Researcher: How does a binder cover exposed methionine, leucine and aromatic side chains while accommodating the lysines and glutamates around them? That is the problem at this site on a putative membrane steroid-binding protein from Perkinsus.

The target sequence: MYMGLKGKVYDVTKSPMLGVPGEHYAKIWAGKDCTVSMCLLSLKAEDANRTDWDAIQKEKPQYRKTLLSWVKHFHDKYPVVGYVEEYITDGRDLEAEDKQDWIEIEEIEKAKAAEKAAILEKNRKEAAAKKTAAK

The starting nanobody: QVQLQESGGGLVEAGGSLRLSCLGSGLGFGLIFAGWFRQAPGKEREFVASITGIEGNTNYADSVKGRFTISRDNAKNTVYLQMSSLKPEDTAVYYCAGFDRYLDDVWGQGTQVTVSS

Here is the predicted structure of the unmutated complex.
């Protein structure tokens, strides 16, 4: 089960969700460039294999953030087994783009950690307040 | 740590109906790409239905189209699977799963559905 994401091809066979044979994610994404689908969080077949991935990332800052979060997820969980040929043509500096991507991923991960910490603190305060009120 | 908890499974006669519920808590709140999967004994896990968290778009396995309906109540953080016209072939453990807002996989522990002839 192979999926393309931001110039790389990943083997997602071991994913308990993406690697499930037959019906849903495999029908949409198997052997396809899913970069635009992941930007948009779209399960539409028409969004798979789209090549306007640079333009889509620029439409909204959130689309790029979402894509880079998926890049982090795939990088951490699945082996790279190839490259998307369309990404390696046109004189792109893939090494420079990858370096910039990982700078931004680091900032996204810092923001997630801060948000998780704030959620946990708020939940602790609300739980303590409910204990006091129930007395 | 339980993030997703399925309920509503049980024994039902062929042609009957069940409604499965999947309650999210903690990081199971606000799932992206929420869905239902099932696994029968001796078989691989298979996809049943999915719903997006934002647009509410649904997708179904061909084997359940027209019989099963996935829905979501965001206020209750619950995903539902309404199953009707149940067949013995639908007998399986049903799992709720999705991606959380940090794009990590989240799975429930499963609920047994048994359809008798």
């Amino acid at each position: 089960m192979y999926m393309g994401l931001k110039g790389k091809v990943y083997d997602v066979t071991k994913s308990p969700m993406l690697g499930v044979p037959g019906e849903h994610y495999a029908k949409i994404w198997a052997g396809k460039d899913c970069t635009v689908s992941m930007c948009l969080l779209s399960l539409k077949a028409e969004d798979a294999n789209r090549t306007d991935w640079d333009a889509i990332q620029k439409e909204k800052p959130q689309y790029r953030k979402t894509l880079l979060s998926w890049v982090k997820h795939f990088h951490d969980k699945y082996p790279v087994v190839g490259y998307v040929e369309e990404y390696i043509t046109d004189g792109r500096d893939l090494e420079a783009e990858d370096k910039q991507d990982w700078i931004e991923i680091e900032e996204i991960e810092k923001a997630k950690a801060a948000e998780k910490a704030a959620i946990l603190e708020k939940n602790r305060k609300e739980a303590a307040a409910k204990k006091t009120a129930a007395k | 740590q339980v993030q997703l908890q399925e309920s509503g499974g049980g024994l039902v006669e062929a042609g009957g109906s069940l409604r499965l519920s999947c309650l999210g808590s903690g990081l199971g709140f606000g799932l992206i790409f929420a869905g239902w999967f099932r696994q029968a004994p001796g078989k691989e896990r298979e996809f049943v239905a999915s719903i997006t968290g934002i647009e509410g778009n649904t997708n179904y396995a061909d084997s359940v189209k027209g019989r099963f309906t996935i829905s979501r109540d965001n206020a209750k953080n619950t995903v539902y699977l309404q199953m009707s016209s149940l067949k013995p072939e639908d007998t399986a453990v049903y799992y709720c799963a999705g991606f959380d807002r940090y794009l990590d996989d989240v799975w429930g522990q499963g609920t047994q559905v048994t359809v008798s002839s």

Modeller: Every structure and outcome here is a computed prediction, plausible but unverified by measurement. Numbering runs sequentially along each chain, without an antibody scheme. Each variant is compared with the template, the best design so far.

Researcher: Take T to I at position 52 in the binder's CDR2 and G to P at position 98 in CDR3. T52 rests against target L43, and G98 grazes target M17. Does the binder become less sticky?

Modeller: Yes, it is predicted to be far less sticky. No reliable bound arrangement emerges, so contacts cannot say why. Proline may distort the base of CDR3.

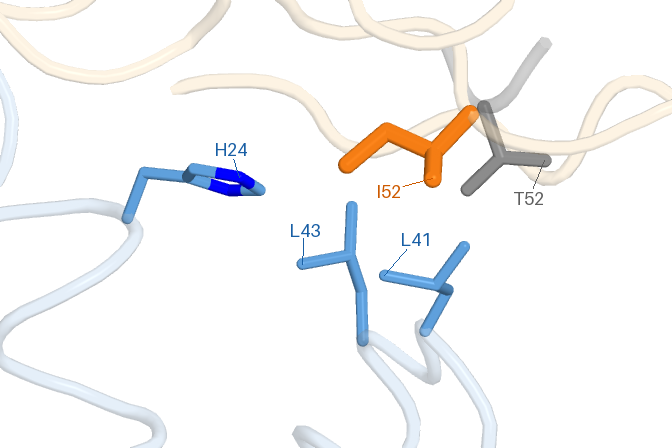
T to I at position 52, overlaid on the template's pose, with the old side chain gray, the new one orange and target H24, L41 and L43 blue. Here and below, any dashes link polar atoms that lie close in one sampled model; the description keeps to bonds found in a majority of the models.

Researcher: Binder S50 hydrogen-bonds to target H24, and D105 touches target M17. Is binding preserved, improved or reduced following S to K at position 50 and D to G at position 105?

Modeller: Predicted binding is greatly reduced, and the binder cannot be placed with confidence. Lysine may be too long for serine's space, or glycine may loosen CDR3.

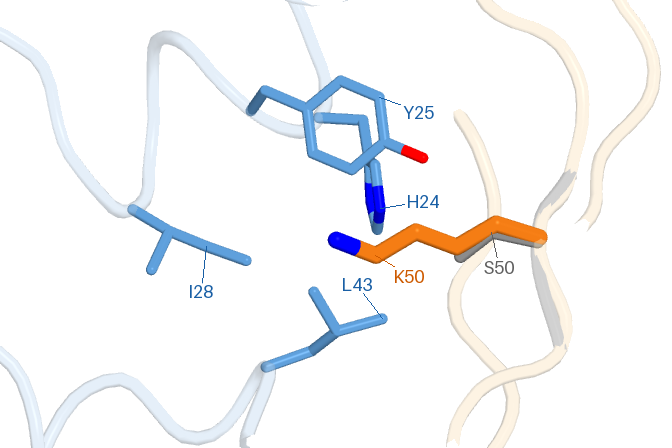
S to K at position 50, overlaid on the template's pose, beside target H24, Y25, I28 and L43.

Researcher: Consider F to T at position 99, L to K at position 103 and D to I at position 105. F99 contacts target M17, L18, W70 and H73; L103 meets S69, W70 and H73; D105 touches M17. Better binder or worse?

Modeller: A far worse one in the prediction, with no dependable binding geometry. Removing a ring and putting a charge beside target W70 plausibly spoils a hydrophobic patch.

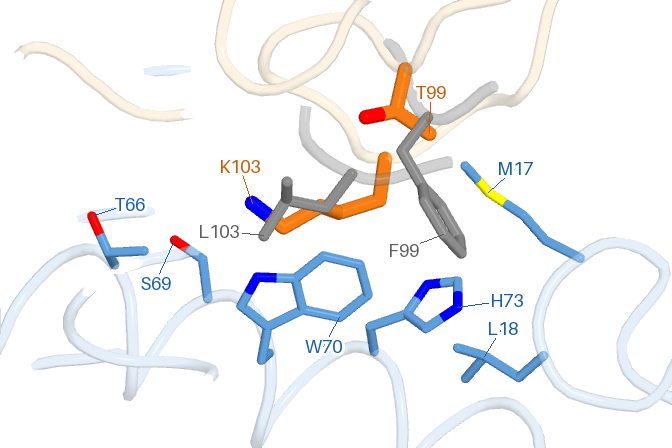
L to K at position 103 and F to T at position 99, with target M17, L18, T66, S69, W70 and H73.

Researcher: In CDR2, T52 touches target L43, E55 brushes K44, and N59 lies against H24. Do T to S at position 52, E to R at position 55 and N to L at position 59 strengthen binding?

Modeller: Yes, predicted binding strengthens, and this variant becomes the template. S52 keeps target L43 and hydrogen-bonds to the L41 backbone. R55 bonds to target Y63 and the L40 backbone, while L59 covers H24, Y25 and I28. Binder N57 also gains a bond to the L43 backbone. Satisfying exposed backbone while burying nonpolar surface probably helps, though the substitutions share the credit.

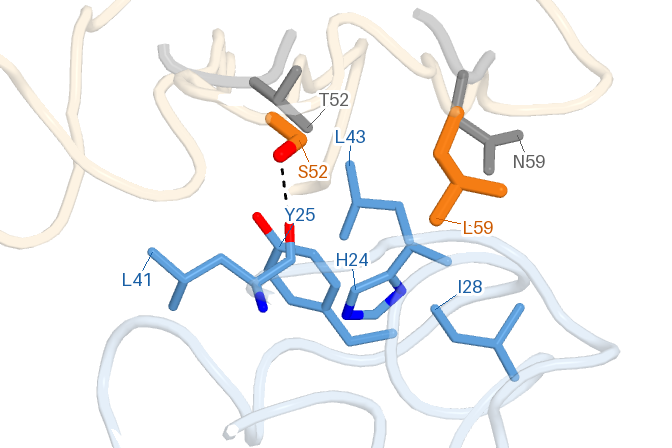
N to L at position 59 and T to S at position 52, with target H24, Y25, I28, L41 and L43.

Researcher: Binder F99 sits among target M17, L18, W70 and H73, and D104 forms a salt bridge with K116. With F to H at position 99 and D to S at position 104, is the binder less sticky?

Modeller: Yes, less sticky, as modelled. H99 retains only target W70, and S104 has no lasting partner. Lost packing and the lost bridge probably outweigh a new bridge from binder D105 to target K77.

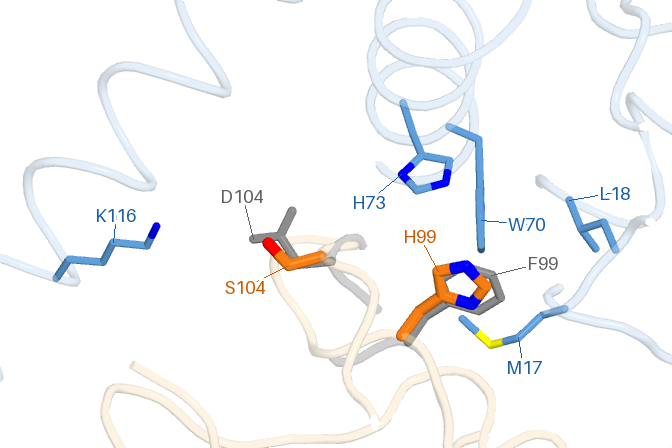
F to H at position 99 and D to S at position 104, with target M17, L18, W70, H73 and K116.

Researcher: In CDR1, L27 lies along target K116, I119 and L120, while F33 nestles among W29, M38, L41, L43 and W70. How does binding fare following L to S at position 27 and F to Y at position 33?

Modeller: It is predicted to be reduced. S27 keeps target I119 and hydrogen-bonds to N123; Y33 loses M38 and bonds to the S42 backbone. The new bonds apparently fail to repay the lost hydrophobic contact.

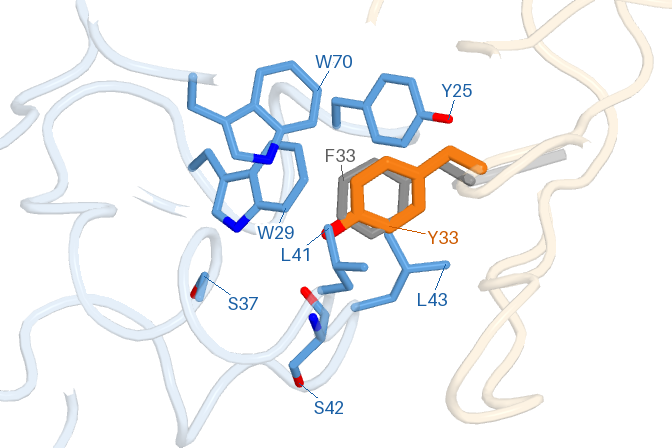
F to Y at position 33, with target Y25, W29, S37, L41, S42, L43 and W70.

Researcher: Starting from those same template contacts, do L to W at position 27 and F to W at position 33 make a better or a worse binder?

Modeller: A worse binder, by prediction. Both tryptophans keep the old partners, and W33 bonds to the target's L41 backbone, but binder N57 loses its bond to L43. Extra bulk may displace neighbouring CDR2.

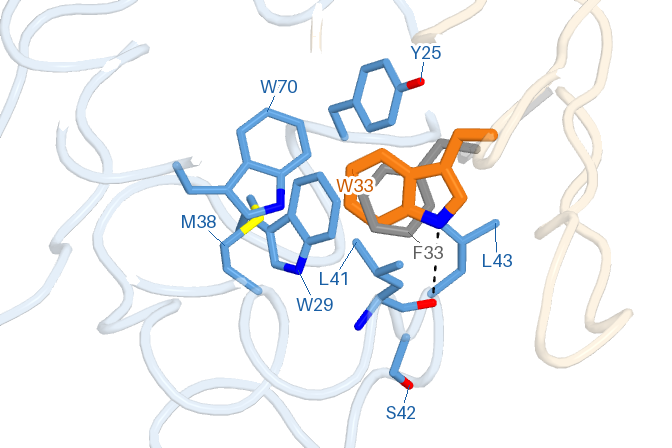
F to W at position 33, with target Y25, W29, M38, L41, S42, L43 and W70.

Researcher: Binder L27 touches target K116, I119 and L120. L103 touches S69 and W70, with a backbone hydrogen bond to H73. Do L to M at position 27 and L to Y at position 103 strengthen binding?

Modeller: No, computed binding stays about the same, and the template stands. Those contacts persist, and Y103 adds a hydrogen bond to target T66, which may merely replace one to water.

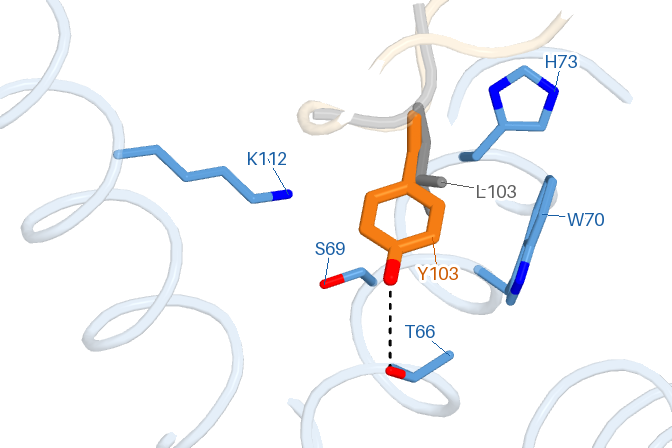
L to Y at position 103, with target T66, S69, W70, H73 and K112.

Researcher: Binder G98 and V106 only skim target M17. With G to T at position 98 and V to Q at position 106, does the binder become less sticky?

Modeller: Yes, far less sticky in the model. T98 still skims M17, and Q106 holds nothing steadily. Binder R101 gains contacts around target W70, while Y102 loses target E115 and L27 loses I119, suggesting an unfavorable loop rearrangement.

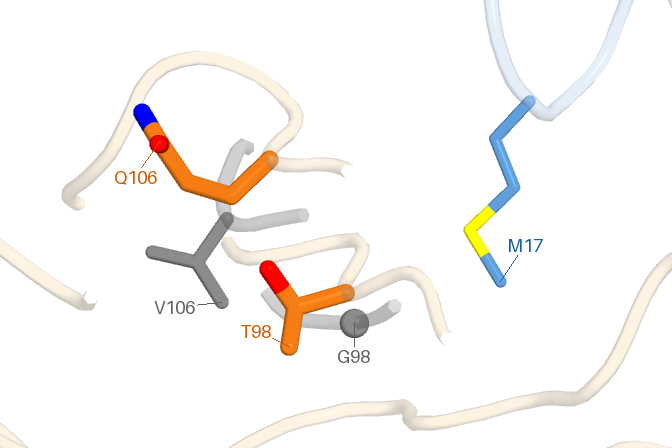
G to T at position 98 and V to Q at position 106, with target M17.

Researcher: Binder F99 contacts target M17, L18, W70 and H73, sharing the last two with L103. Is binding preserved, improved or reduced following F to W at position 99 and L to I at position 103?

Modeller: Improved, the model predicts, and both enter the template. W99 trades target H73 for Y25, while I103 lies against H73 and keeps the backbone bond. Binder I32 also reaches target W70. Together the pair seems to fill this aromatic patch more completely.

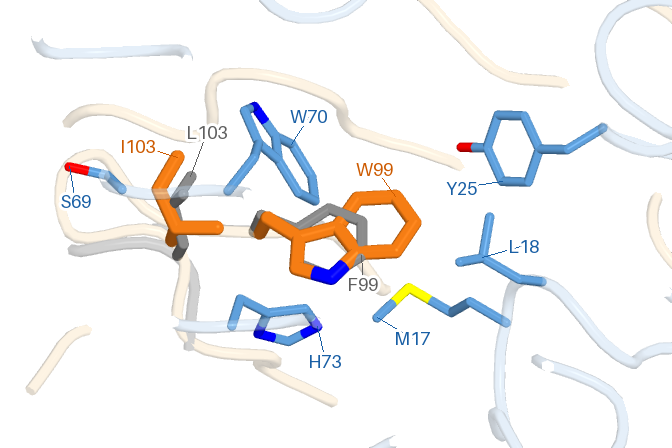
F to W at position 99 and L to I at position 103, with target M17, L18, Y25, S69, W70 and H73.

Researcher: Binder F33 now touches target W29, L41, L43 and W70, and W99 touches M17, L18, Y25 and W70. Do F to W at position 33 and W to Y at position 99 give a better or worse binder?

Modeller: A worse one is predicted. W33 exchanges target L41 for M38, and Y99 loses L18 and Y25. Binder R55 also loses its bond to target L40. Ring size probably has to match each pocket separately.

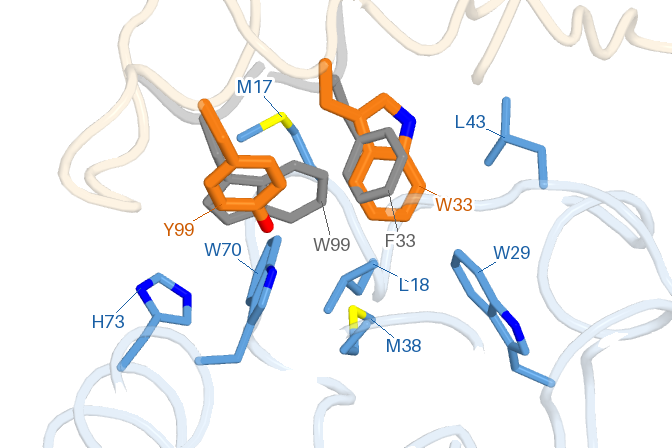
F to W at position 33 and W to Y at position 99, with target M17, L18, W29, M38, L43, W70 and H73.

Researcher: Binder S50 leans on target Y25, and G98 hardly reaches M17. Do S to A at position 50 and G to Y at position 98 strengthen binding?

Modeller: No, predicted binding gets much weaker. Both positions keep their contacts, but binder L59 and W99 lose target Y25. Every variant replacing G98 fares far worse, suggesting the loop needs glycine's small size or flexibility, although none changes it alone.

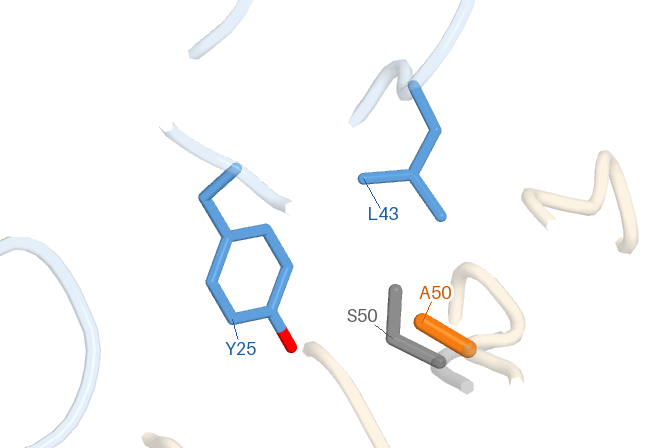
S to A at position 50, with target Y25 and L43.

Researcher: Binder I54 touches target L41, while D105 touches M17 and pairs with K77. With I to V at position 54 and D to E at position 105, is the binder less sticky?

Modeller: No, it is expected to be about equally sticky, so neither is kept. V54 still meets target L41. E105 keeps M17 without the salt bridge, which may therefore contribute little.

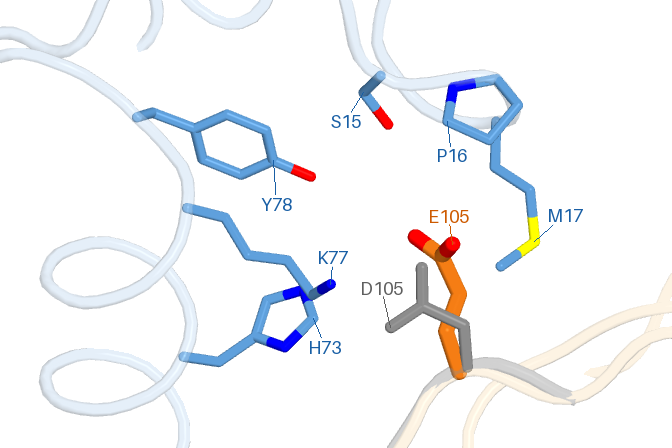
D to E at position 105, with target S15, P16, M17, H73, K77 and Y78.

Researcher: Binder L59 covers target Y25 and I28, and D105 meets M17 and K77. What happens to binding following L to I at position 59 and D to H at position 105?

Modeller: It is roughly preserved in the prediction, leaving the template unchanged. I59 adds target L43. H105 touches P16, M17, H73 and K77 and hydrogen-bonds to H73, but forms no salt bridge. The extra contacts bring no evident gain.

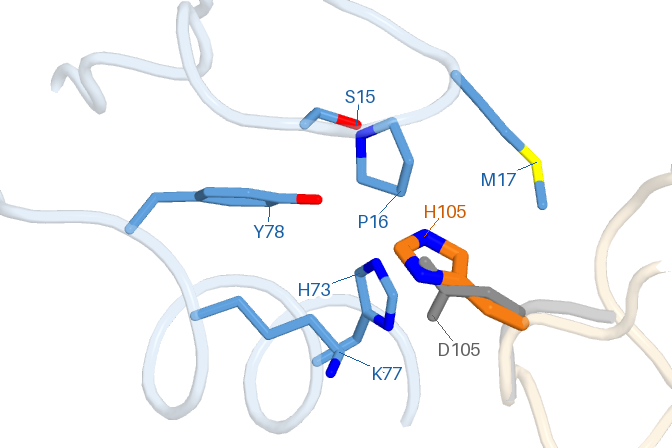
D to H at position 105, with target S15, P16, M17, H73, K77 and Y78.

Researcher: Binder A97 touches target M17, and I103 touches S69, W70 and H73. Do A to W at position 97 and I to L at position 103 make the binder better or worse?

Modeller: Worse, as computed. W97 adds target H24 and Y25, and L103 keeps the same partners. Binder F37 loses target V20 and S50 loses Y25, so the large ring may disturb its neighbours.

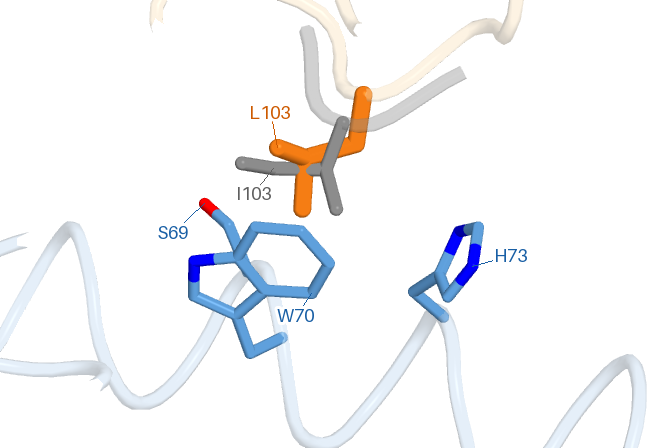
I to L at position 103, with target S69, W70 and H73.

Researcher: Binder I54 rests on target L41, and I103 on S69, W70 and H73. Do I to V at position 54 and I to V at position 103 strengthen binding?

Modeller: Yes, modelled binding strengthens, and both join the template. The contacts are unchanged and do not explain it. Since V54 also appears in a neutral variant, a more comfortable fit at 103 is plausible but unproven.

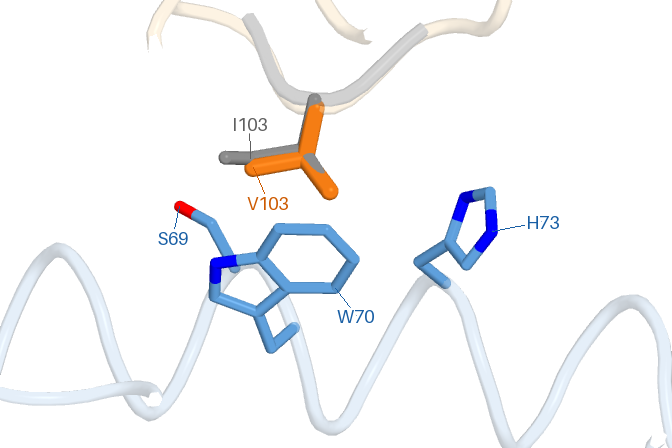
I to V at position 103, with target S69, W70 and H73.

Researcher: Binder R55 hydrogen-bonds to target L40 and Y63, while A97 and D105 touch M17. With R to V at position 55, A to H at position 97 and D to S at position 105, is the binder less sticky?

Modeller: Yes, it is predicted to be less sticky. V55 touches only target S42, H97 keeps M17, and S105 has no stable contact. Losing arginine's reach and hydrogen bonds is one likely cause.

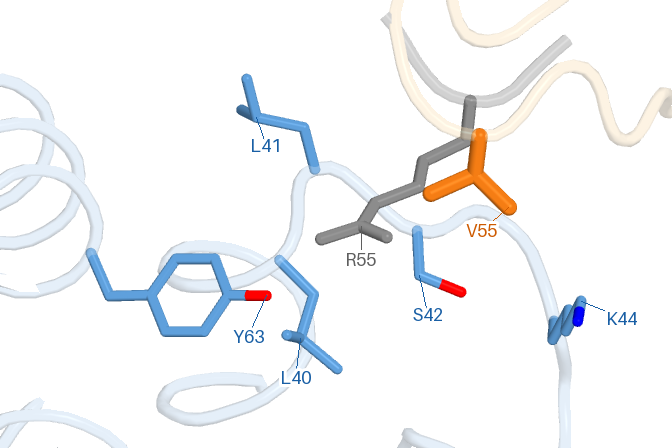
R to V at position 55, with target L40, L41, S42, K44 and Y63.

Researcher: Which design is best overall?

Modeller: The template carrying S52, V54, R55, L59, W99 and V103. It is predicted to bind far better than the start, with a confidently modelled interface.

Its sequence: QVQLQESGGGLVEAGGSLRLSCLGSGLGFGLIFAGWFRQAPGKEREFVASISGVRGNTLYADSVKGRFTISRDNAKNTVYLQMSSLKPEDTAVYYCAGWDRYVDDVWGQGTQVTVSS

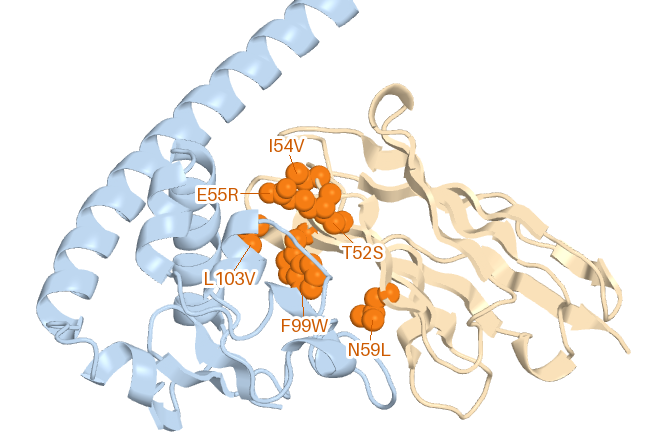
The final complex, with the target pale blue, the binder pale orange and side chains that differ from the start as orange spheres.

Researcher: What does this target want from a binder?

Modeller: The predictions favor a fitted hydrophobic core around target W70: phenylalanine at binder position 33, tryptophan at 99, and compact valine at 103 with its backbone bond to target H73. Nonpolar side chains at 27, 54 and 59 cover target I119, L41 and I28 respectively. In CDR2, they favor S52, R55 and N57 hydrogen-bonding to the target backbone at L41, L40 and L43. Binder position 105 appears more tolerant, accepting glutamate or histidine.

Because substitutions come in groups, each preference is an inference. The predictions argue against replacing binder G98, enlarging F33 or A97, putting smaller polar residues at 99, or introducing lysine at 50 or 103.